An arginine projecting from a helix, met by two glutamates of the antibody, is the most distinctive residue of this site on the nucleoid-associated protein YbaB from Nocardia. The binder is an antibody Fv. All structures and changes in binding described here are computed predictions, and none is a measurement.

Target sequence: MVTDFAALEADATAQIHRMRRLAEDIAAIKVDHTSDDATVTAVVDGAGRLLDLRLTEGISRLSPTEFDSAVVTAASVAAQRALAVRGGLVEDFNSKVNKQQQGEQ

Starting Fv: VH: QVQLVQSGAEVKKPGASVKLSCKASGFSLTYYIISWVRQAPGQGLEWMGEIIPLYVTLNYAQKFQGRVTITADTSTSTAYMELSSLRSEDTAVYYCARETALLNRGGDSRYVFGPASWGQGTLVTVSS VL: DIQMTQSPSSLSASVGDKVTITCHASQGIINKLAWYQQKPGKAPKPLIYAASNLLSGVPSRFSGGGSGADYTLTISSLQPEDFATYYCQQYVNNKYTFGQGTKVEIK

A model of the two together, with the target as the first chain:
């Protein structure tokens, strides 16, 4: 009986630790993307929210249309990559949980 | 364990097309960027393009734009690259590779740098 | 496209020697540079990202440096297993380009 409680407590503690690690890894997601000519860099978080926009002096050589395109593309690609990273972390977590539950026989 | 297992060697005539496969295991193909890189005999590495399967987002090297088609089938965990209008200079080993996001708990923002985990390569020979 | 030029194309060195390989980009790449090692008949293996950060499992004798358009890979004390071809690669805009490679041969 005591051994059964200790095993249950250890399993629950390990699960909480894995959930905290996942939350920390998601919170740490920070992805950037730089435009083809290296003039615009967008930085986004794991929700695809724009955290920073970095510009170089090279933007002065861009037309307004080229600048708009560079900014929109940099932000969009950064967001796609960040959300893919988040999806991978969640999927890897779900896969580990499923294997542990199946192995508990 | 992350593995990418590629289809076998192919011999093609000029003008034909080739479609190579890259079977992923140990990770969900949906969420990872898959790149294709080739290497002609005795030559360097040449990036061809990539796919983000989640969004079906494609990014091709300009040299291959119009000749290369990269696809992914997430139900079979397999990425594909098709190269059309083959010429003798397309003789090369073709690699698929997974890009890996690098995360650091402390605010390090280093992320994707390119092909990280590579398949074994597939030789395609184009001979007249 | 950003062109990457490596120097030298090949070199011969003895075990224990310090080896330096340079990589020049046709424009500034803001430290978005990776180094790869390739042994004959094998797929390339990444060594360094962000110009200077070693990947896990890479021996500490490897180091990277540089900034702007000019970067270096250094092997502080060459070992027999370091006989390989080395490639630099930029990843500024996700349309990656590689240098032509540097073959390191042991005398």
């Amino acid at each position: 009986m005591v051994t059964d409680f200790a095993a249950l407590e250890a399993d629950a503690t390990a699960q909480i630790h894995r959930m905290r690690r996942l939350a920390e890894d998601i919170a740490a997601i920070k992805v950037d993307h730089t435009s083809d000519d290296a003039t615009v860099t967008a930085v986004v978080d794991g929700a695809g929210r724009l955290l920073d926009l970095r510009l170089t002096e090279g933007i002065s050589r861009l037309s307004p249309t080229e600048f708009d395109s560079a900014v929109v593309t940099a932000a969009s690609v950064a967001a796609q990559r960040a959300l893919a990273v988040r999806g991978g972390l969640v999927e890897d977590f779900n896969s580990k949980v499923n294997k542990q539950q199946q192995g508990e026989q | 364990q992350v593995q990418l297992v590629q289809s076998g060697a192919e011999v093609k005539k000029p003008g034909a097309s080739v479609k190579l496969s890259c079977k992923a295991s140990g990770f969900s193909l949906t969420y990872y960027i898959i790149s294709w890189v080739r290497q002609a005999p005795g030559q360097g590495l040449e990036w061809m393009g990539e796919i983000i399967p989640l969004y079906v987002t494609l990014n091709y090297a300009q040299k291959f734009q119009g000749r290369v088609t990269i696809t992914a089938d997430t139900s079979t965990s397999t990425a594909y690259m098709e190269l059309s209008s083959l010429r003798s200079e397309d003789t090369a080993v073709y690699y698929c590779a997974r890009e890996t996001a690098l995360l650091n708990r402390g605010g390090d923002s280093r992320y994707v740098f390119g092909p990280a985990s590579w398949g074994q390569g597939t030789l395609v020979t184009v001979s007249s | 496209d950003i062109q990457m030029t490596q120097s030298p194309s090949s070199l011969s060195a003895s075990v224990g020697d310090k080896v330096t390989i340079t990589c020049h980009a046709s424009q500034g790449i803001i430290n978005k540079l990776a180094w790869y090692q390739q042994k004959p008949g094998k797929a390339p293996k990444p060594l360094i990202y962000a110009a200077s950060n070693l990947l896990s499992g890479v021996p500490s004798r490897f180091s990277g440096g540089g900034s702007g358009a000019d970067y270096t890979l250094t092997i502080s004390s060459l070992q027999p297993e370091d006989f390989a071809t080395y490639y630099c690669q930029q990843y500024v805009n996700n349309k990656y380009t590689f240098g032509q490679g540097t073959k390191v041969e042991i005398k």

Numbering is sequential along each chain. Binder residues carry the label VH or VL, and unlabelled residues belong to the target. The arginine is Arg81, which forms salt bridges with VH Glu50 and VH Glu99. VH covers the helix from Gln80 to Asp92, while VL meets the strand around Asp32 and His33. Each mutant is built from and compared with the incumbent, the best design so far.

VH Tyr31Phe + VH Asn104Gln + VH Tyr111Arg alters CDR-H1 and CDR-H3. VH Tyr31 lies against Gly87, Gly88 and Glu91, VH Tyr111 rests on Val31, and VH Asn104 has no stable partner. After these mutations, the Fv is predicted to bind more loosely, and the incumbent stands. No reliable pose emerges, so contacts cannot explain the loss or assign it to one mutation.

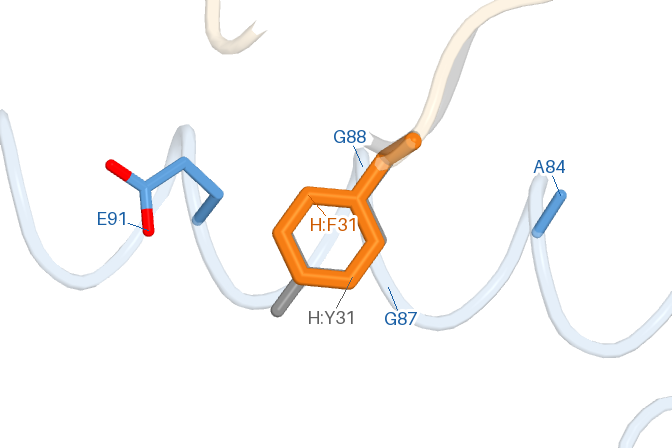
VH Tyr31Phe near Gly87, Gly88 and Glu91, with the old side chain gray, the new one orange and target residues blue. The close-ups each come from a single predicted structure, whose polar contacts are dashed; the description keeps to bonds found in a majority of the models.

In VH Ile52Phe + VH Tyr55Lys + VH Tyr111Gln, the original isoleucine grazes Gln80, Arg81 and Ala84, VH Tyr55 covers Gln80 and Leu83, and VH Tyr111 meets Val31. The predicted affinity is lower, and the mutant is dropped. VH Phe52 settles against Ala84, but VH Lys55 only brushes Gln80 and VH Gln111 has no lasting contact. Hydrogen bonds from VH Thr57 to Gln80 and from VL Asn94 to His33 also disappear. Replacing two packed rings with flexible polar chains plausibly costs more than the new phenylalanine returns.

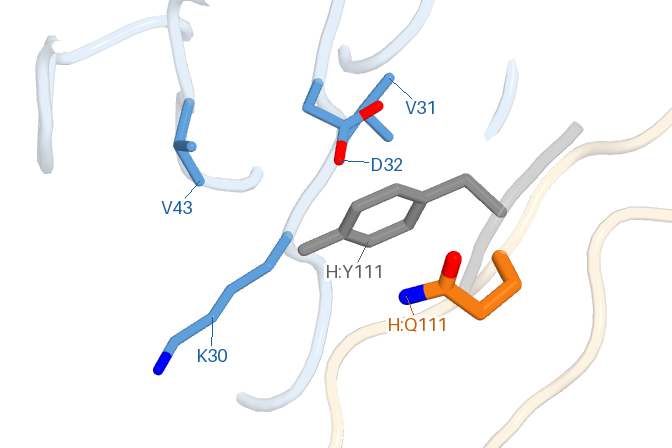
VH Tyr111Gln with Lys30, Val31, Asp32 and Val43.

VH Tyr32Gly + VH Ala101Leu + VL Tyr96Phe replaces, respectively, a tyrosine that sits on Gly88 and hydrogen-bonds to Asp92, an alanine against Val85, and a tyrosine at the fringe of Arg81. In a word, the predicted effect is neutral, and the incumbent remains. VH Leu101 still meets Val85, whereas VH Gly32 and VL Phe96 lack stable contacts. Either VH Tyr32 contributes little, or another mutation offsets its loss.

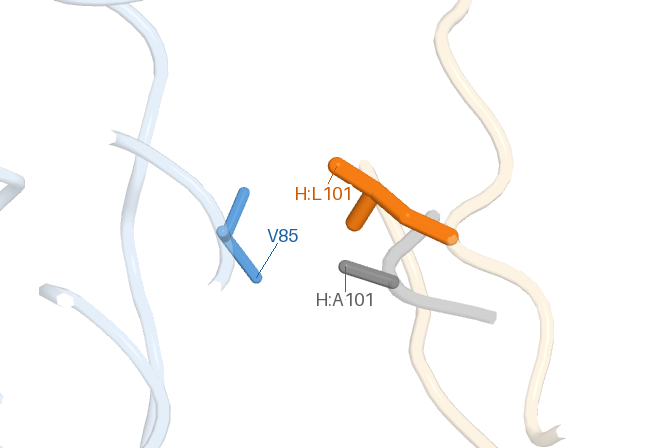
VH Ala101Leu beside Val85.

VH Ile33Leu + VH Ile52Tyr + VL Asn93Glu involves both chains. VH Ile33 leans on Arg81, VH Ile52 lightly contacts the same helix, and VL Asn93 skims His33 through Asp36. Binding is expected to fall sharply relative to the incumbent, which is retained. The mutant cannot be placed with confidence, so any cause is conjecture. A tyrosine might crowd the helix, and a glutamate might be repelled by Asp36.

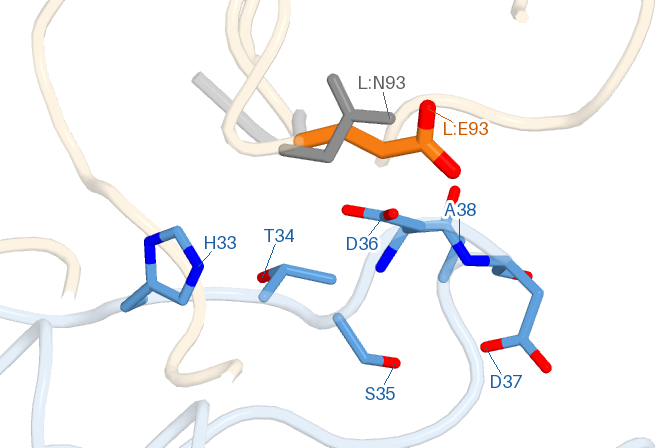
VL Asn93Glu, laid onto the incumbent's pose, with His33 through Ala38.

VH Leu54Trp + VH Arg105Gly + VL Asn93Gln changes a leucine just touching Ala84, an arginine that pairs with Asp25 while lying against the like-charged Arg21, and the asparagine beside His33 through Asp36. With these mutations, the Fv is predicted to bind less tightly, and none is kept. The pose is again uncertain. Loss of the Asp25 salt bridge is one possible cause, though it is not isolated here.

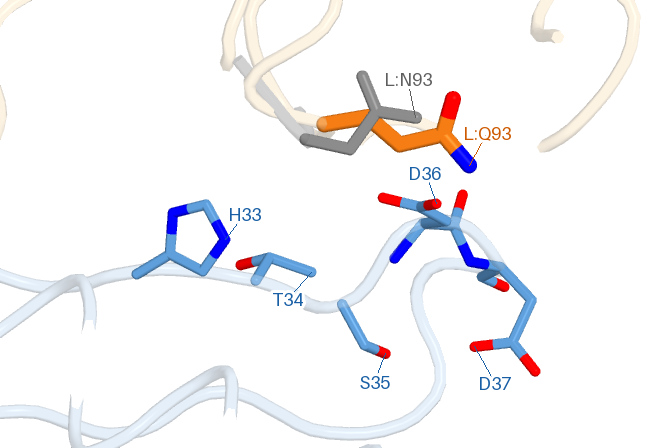
VL Asn93Gln, superimposed on the incumbent's pose, with His33 through Asp37.

VH Ser28Asn + VH Tyr31Trp + VH Tyr111Leu acts on a serine against Glu91, the tyrosine over Gly87, Gly88 and Glu91, and the tyrosine on Val31. The computed affinity is lower, so the incumbent is unchanged. Both new CDR-H1 residues keep their predecessors' partners, but VH Leu111 does not hold Val31. That lost contact may account for the decline, although a poorer fit of the larger indole is also possible.

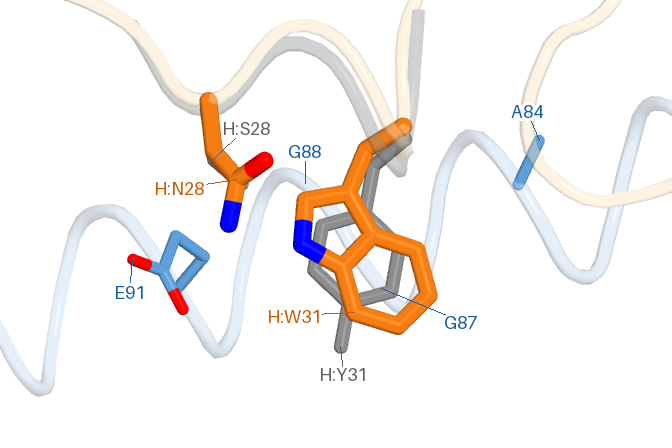
VH Tyr31Trp + VH Ser28Asn with Ala84, Gly87, Gly88 and Glu91.

VH Tyr55Phe removes the hydroxyl from the CDR-H2 ring that covers Gln80 and Leu83. The prediction is best summed up as neutral, and the mutation is not adopted. Phenylalanine keeps both contacts, suggesting that the ring does the work. Elsewhere, VL Gln27 and VL Asn93 gain hydrogen bonds to Asp36, while VL Asn94 loses its bond to His33 and its contact with Arg81.

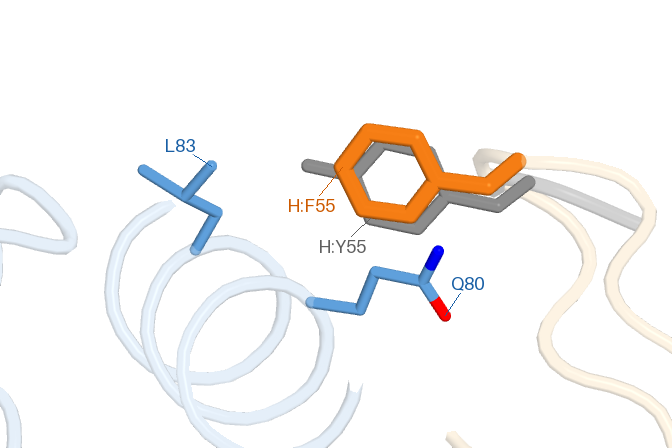
VH Tyr55Phe with Gln80 and Leu83.

VL Ile30Ser + VL Val92Phe + VL Lys95Pro changes residues at the margin of the interface. VL Ile30 has no regular partner, VL Val92 grazes Thr34, and VL Lys95 grazes Asp36. Binding is expected to stay level with the incumbent, which keeps its place. VL Phe92 presses against Thr34, and the pose shifts. VH Phe113 reaches Arg81 and Val85, but the salt bridges from VH Glu99 to Arg81 and from VH Arg105 to Asp25 break. New packing and lost charge pairs may roughly cancel.

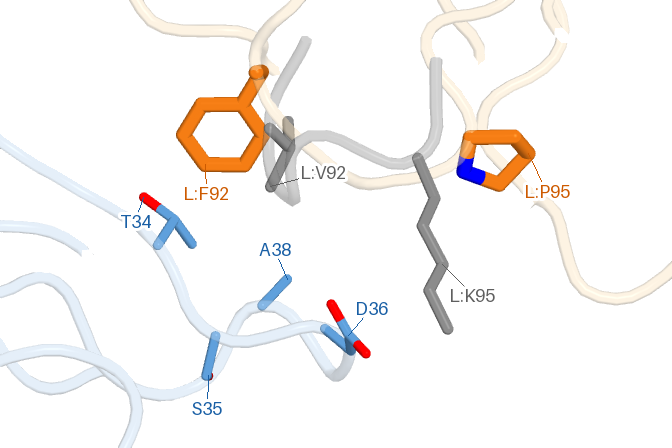
VL Val92Phe + VL Lys95Pro with Thr34, Ser35, Asp36 and Ala38.

VH Ile33Val + VH Tyr55Phe + VL Asn93Val trims the isoleucine on Arg81 and the tyrosine on Gln80 and Leu83, and replaces the asparagine skimming His33 through Asp36. After these mutations, the Fv is predicted to bind more tightly, and this mutant becomes the incumbent. VH Val33 now only brushes Arg81, VH Phe55 keeps its partners, and VL Val93 lightly meets Ser35, Asp36 and Ala38. VL Lys95 comes to rest against Asp36, while VL Asn94 loses its bond to His33. Because VH Tyr55Phe alone is neutral, the gain probably involves one or both valines, perhaps through a better seating of CDR-L3 on the target loop.

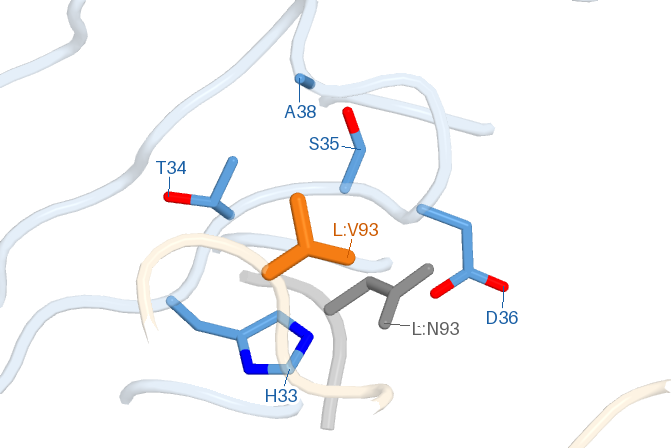
VL Asn93Val with His33, Thr34, Ser35, Asp36 and Ala38.

VH Glu99Gln neutralizes the CDR-H3 glutamate that pairs with Arg81. The modelled affinity is lower, and the glutamate stays. Glutamine makes only marginal contact with the arginine. Packing of VH Ala101 on Val85 and of VH Leu103 on Asp25 is lost, as is a salt bridge from VL Lys95 to Asp36. Since glutamine and glutamate are nearly the same size, the negative charge is probably what matters.

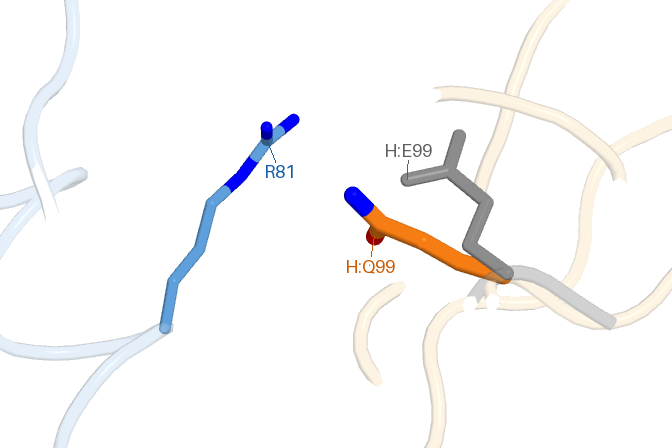
VH Glu99Gln beside Arg81.

VH Ile52Met puts a longer, unbranched chain where isoleucine grazes Gln80, Arg81 and Ala84. In a word, predicted binding is worse, and the mutant is set aside. VH Met52 lies against Gln80, but VH Ala101 leaves Val85 and VL Lys95 leaves Asp36. Longer side chains here may disturb the seating of the Fv, which would also fit the mutants containing phenylalanine or tyrosine at this position.

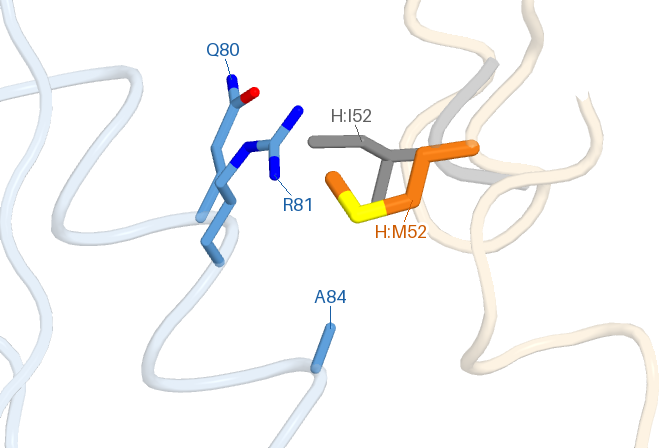
VH Ile52Met with Gln80, Arg81 and Ala84.

VH Tyr31Asn + VH Tyr32Trp + VH Asn104Ser replaces the ring over Gly87, Gly88 and Glu91, its neighbour on Gly88, and an asparagine that now brushes Ala28. Binding is expected to decrease relative to the incumbent, which stands. VH Asn31 touches Gly87 and hydrogen-bonds to Glu91 but no longer covers Gly88. VH Trp32 stays on Gly88, and VH Ser104 has no stable partner. Glycines leave a flat patch of helix that suits a ring, and a hydrogen bond may be poor compensation for uncovering it, although the three mutations are not separated.

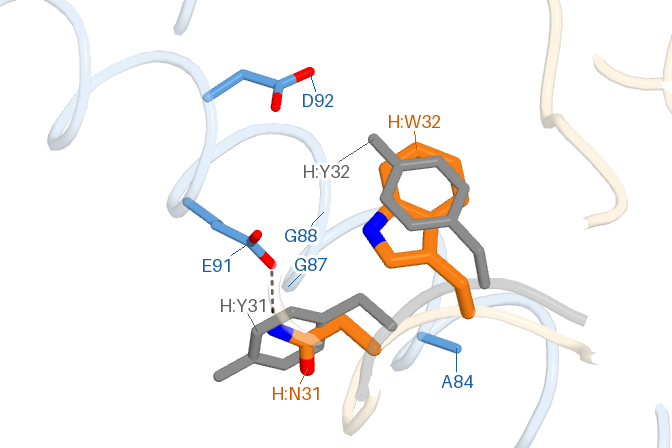
VH Tyr31Asn + VH Tyr32Trp with Gly87, Gly88, Glu91 and Asp92.

VH Ala101Phe greatly enlarges the CDR-H3 residue facing Val85. After this mutation, the Fv is expected to bind as before, and alanine is retained. The ring meets Val85 and gains no other partner. As with the earlier leucine, there appears to be room for bulk but little benefit from it.

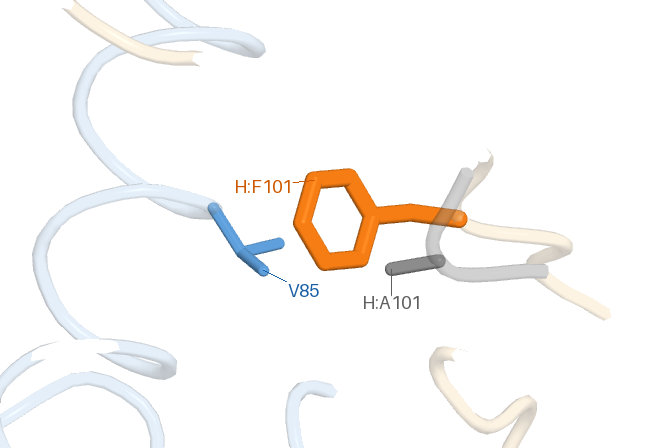
VH Ala101Phe beside Val85.

VH Tyr32Arg places a positive charge where tyrosine rests on Gly88. The predicted affinity is about the same, and the incumbent remains. The arginine gives up Gly88 for a salt bridge with Asp92, and VH Ser28 gains a hydrogen bond to Glu91. The charge pair may only just repay the lost packing and the cost of shedding water.

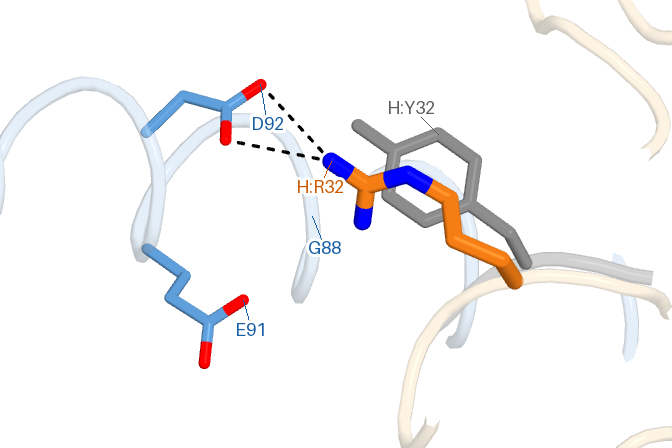
VH Tyr32Arg with Gly88, Glu91 and Asp92.

VL Val92Phe enlarges a CDR-L3 residue that, in the incumbent, makes a backbone hydrogen bond with Thr34. Put in one word, predicted binding is better, and the mutation is carried forward. The hydrogen bond persists, and the ring adds packing against Thr34 and Ala38, probably covering surface that valine cannot reach. The earlier neutral mutant containing this mutation had a different background and a shifted pose, which may have masked the benefit.

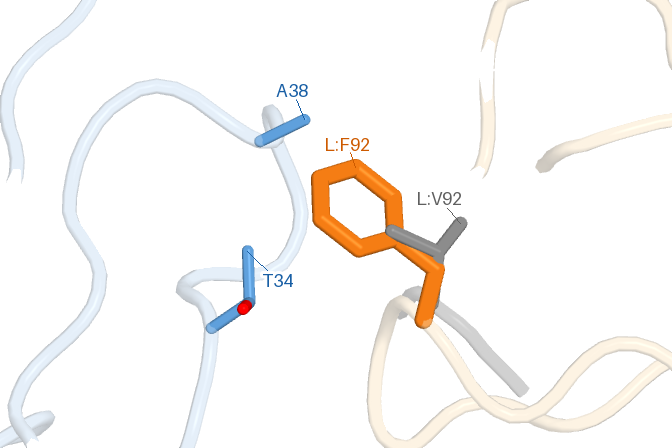
VL Val92Phe with Thr34 and Ala38.

VH Tyr32Arg + VH Ala101Pro + VL Lys95Pro alters three loops. In the incumbent, VH Tyr32 lies on Gly88 and hydrogen-bonds to Asp92, VH Ala101 meets Val85, and VL Lys95 both packs and forms a salt bridge with Asp36. Binding is expected to weaken, and the mutant is discarded. VH Arg32 pairs with Asp92 and VH Pro101 keeps Val85, but VL Pro95 loses Asp36. The pose shifts, and VH Leu103 leaves Asp25 and Leu89. As VH Tyr32Arg alone is neutral in the previous incumbent, the prolines, which constrain the backbone, are the likelier cause.

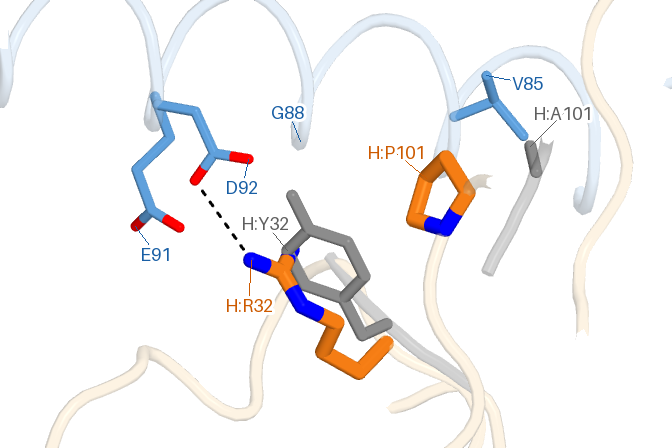
VH Tyr32Arg + VH Ala101Pro with Val85, Gly88, Glu91 and Asp92.

VH Tyr31Arg exchanges the ring over Gly87, Gly88 and Glu91 for a long cationic chain. After this mutation, the Fv is predicted to bind far more loosely, and tyrosine is kept. VH Arg31 forms a salt bridge with Glu91 and still touches Gly87, but no longer Gly88. VH Ser28 loses its packing on Glu91, VH Tyr32 its bond to Asp92, and VH Leu103 its contact with Leu89, while VH Arg110 approaches the like-charged target Arg54. The tyrosine's fit over the glycines appears to support the surrounding contacts in a way that a charge pair does not.

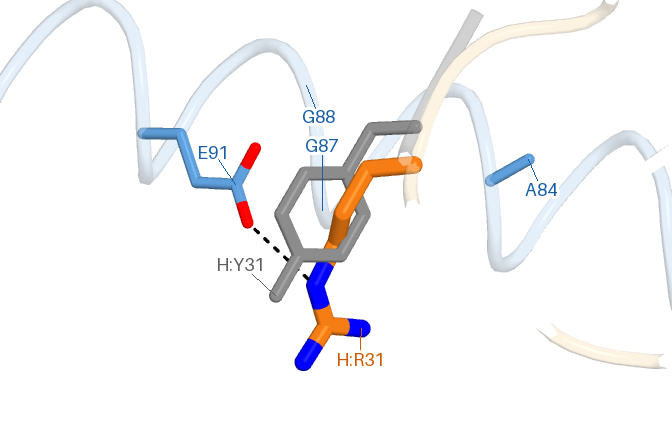
VH Tyr31Arg with Ala84, Gly87, Gly88 and Glu91.

The best design overall carries VH Ile33Val + VH Tyr55Phe + VL Val92Phe + VL Asn93Val. It is predicted to bind far better than the starting Fv, and its interface is modelled with moderate confidence.

Final Fv: VH: QVQLVQSGAEVKKPGASVKLSCKASGFSLTYYVISWVRQAPGQGLEWMGEIIPLFVTLNYAQKFQGRVTITADTSTSTAYMELSSLRSEDTAVYYCARETALLNRGGDSRYVFGPASWGQGTLVTVSS VL: DIQMTQSPSSLSASVGDKVTITCHASQGIINKLAWYQQKPGKAPKPLIYAASNLLSGVPSRFSGGGSGADYTLTISSLQPEDFATYYCQQYFVNKYTFGQGTKVEIK

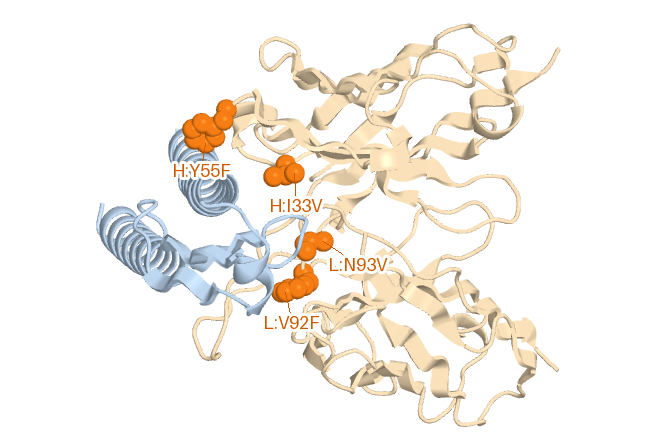
The final complex, with the target pale blue, the Fv pale orange and side chains that differ from the start as orange spheres.

Against this target, the predictions favor acidic partners for Arg81, supplied by VH Glu50 and VH Glu99, although only the latter is tested. They favor rings along the same helix: tyrosine at VH 31 over Gly87 and Gly88, and phenylalanine or tyrosine at VH 55 on Gln80 and Leu83. From Thr34 to Ala38, they favor nonpolar packing by CDR-L3, most clearly from VL Phe92 and possibly from VL Val93, with VL Lys95 pairing with Asp36. The final model also has VH Leu103 against Asp25, Ile29 and Leu89, VH Arg105 paired with Glu24 and Asp25, and VL Lys32 paired with Asp32.

VH 32 and VH 101 tolerate some substitutions without predicted gain. The predictions disfavor neutralizing VH Glu99, lengthening VH Ile52 and, especially, trading VH Tyr31 for arginine. Replacing VH Tyr111 or placing prolines in both CDR-H3 and CDR-L3 also accompanies weaker predicted binding, though that evidence comes only from combined mutations.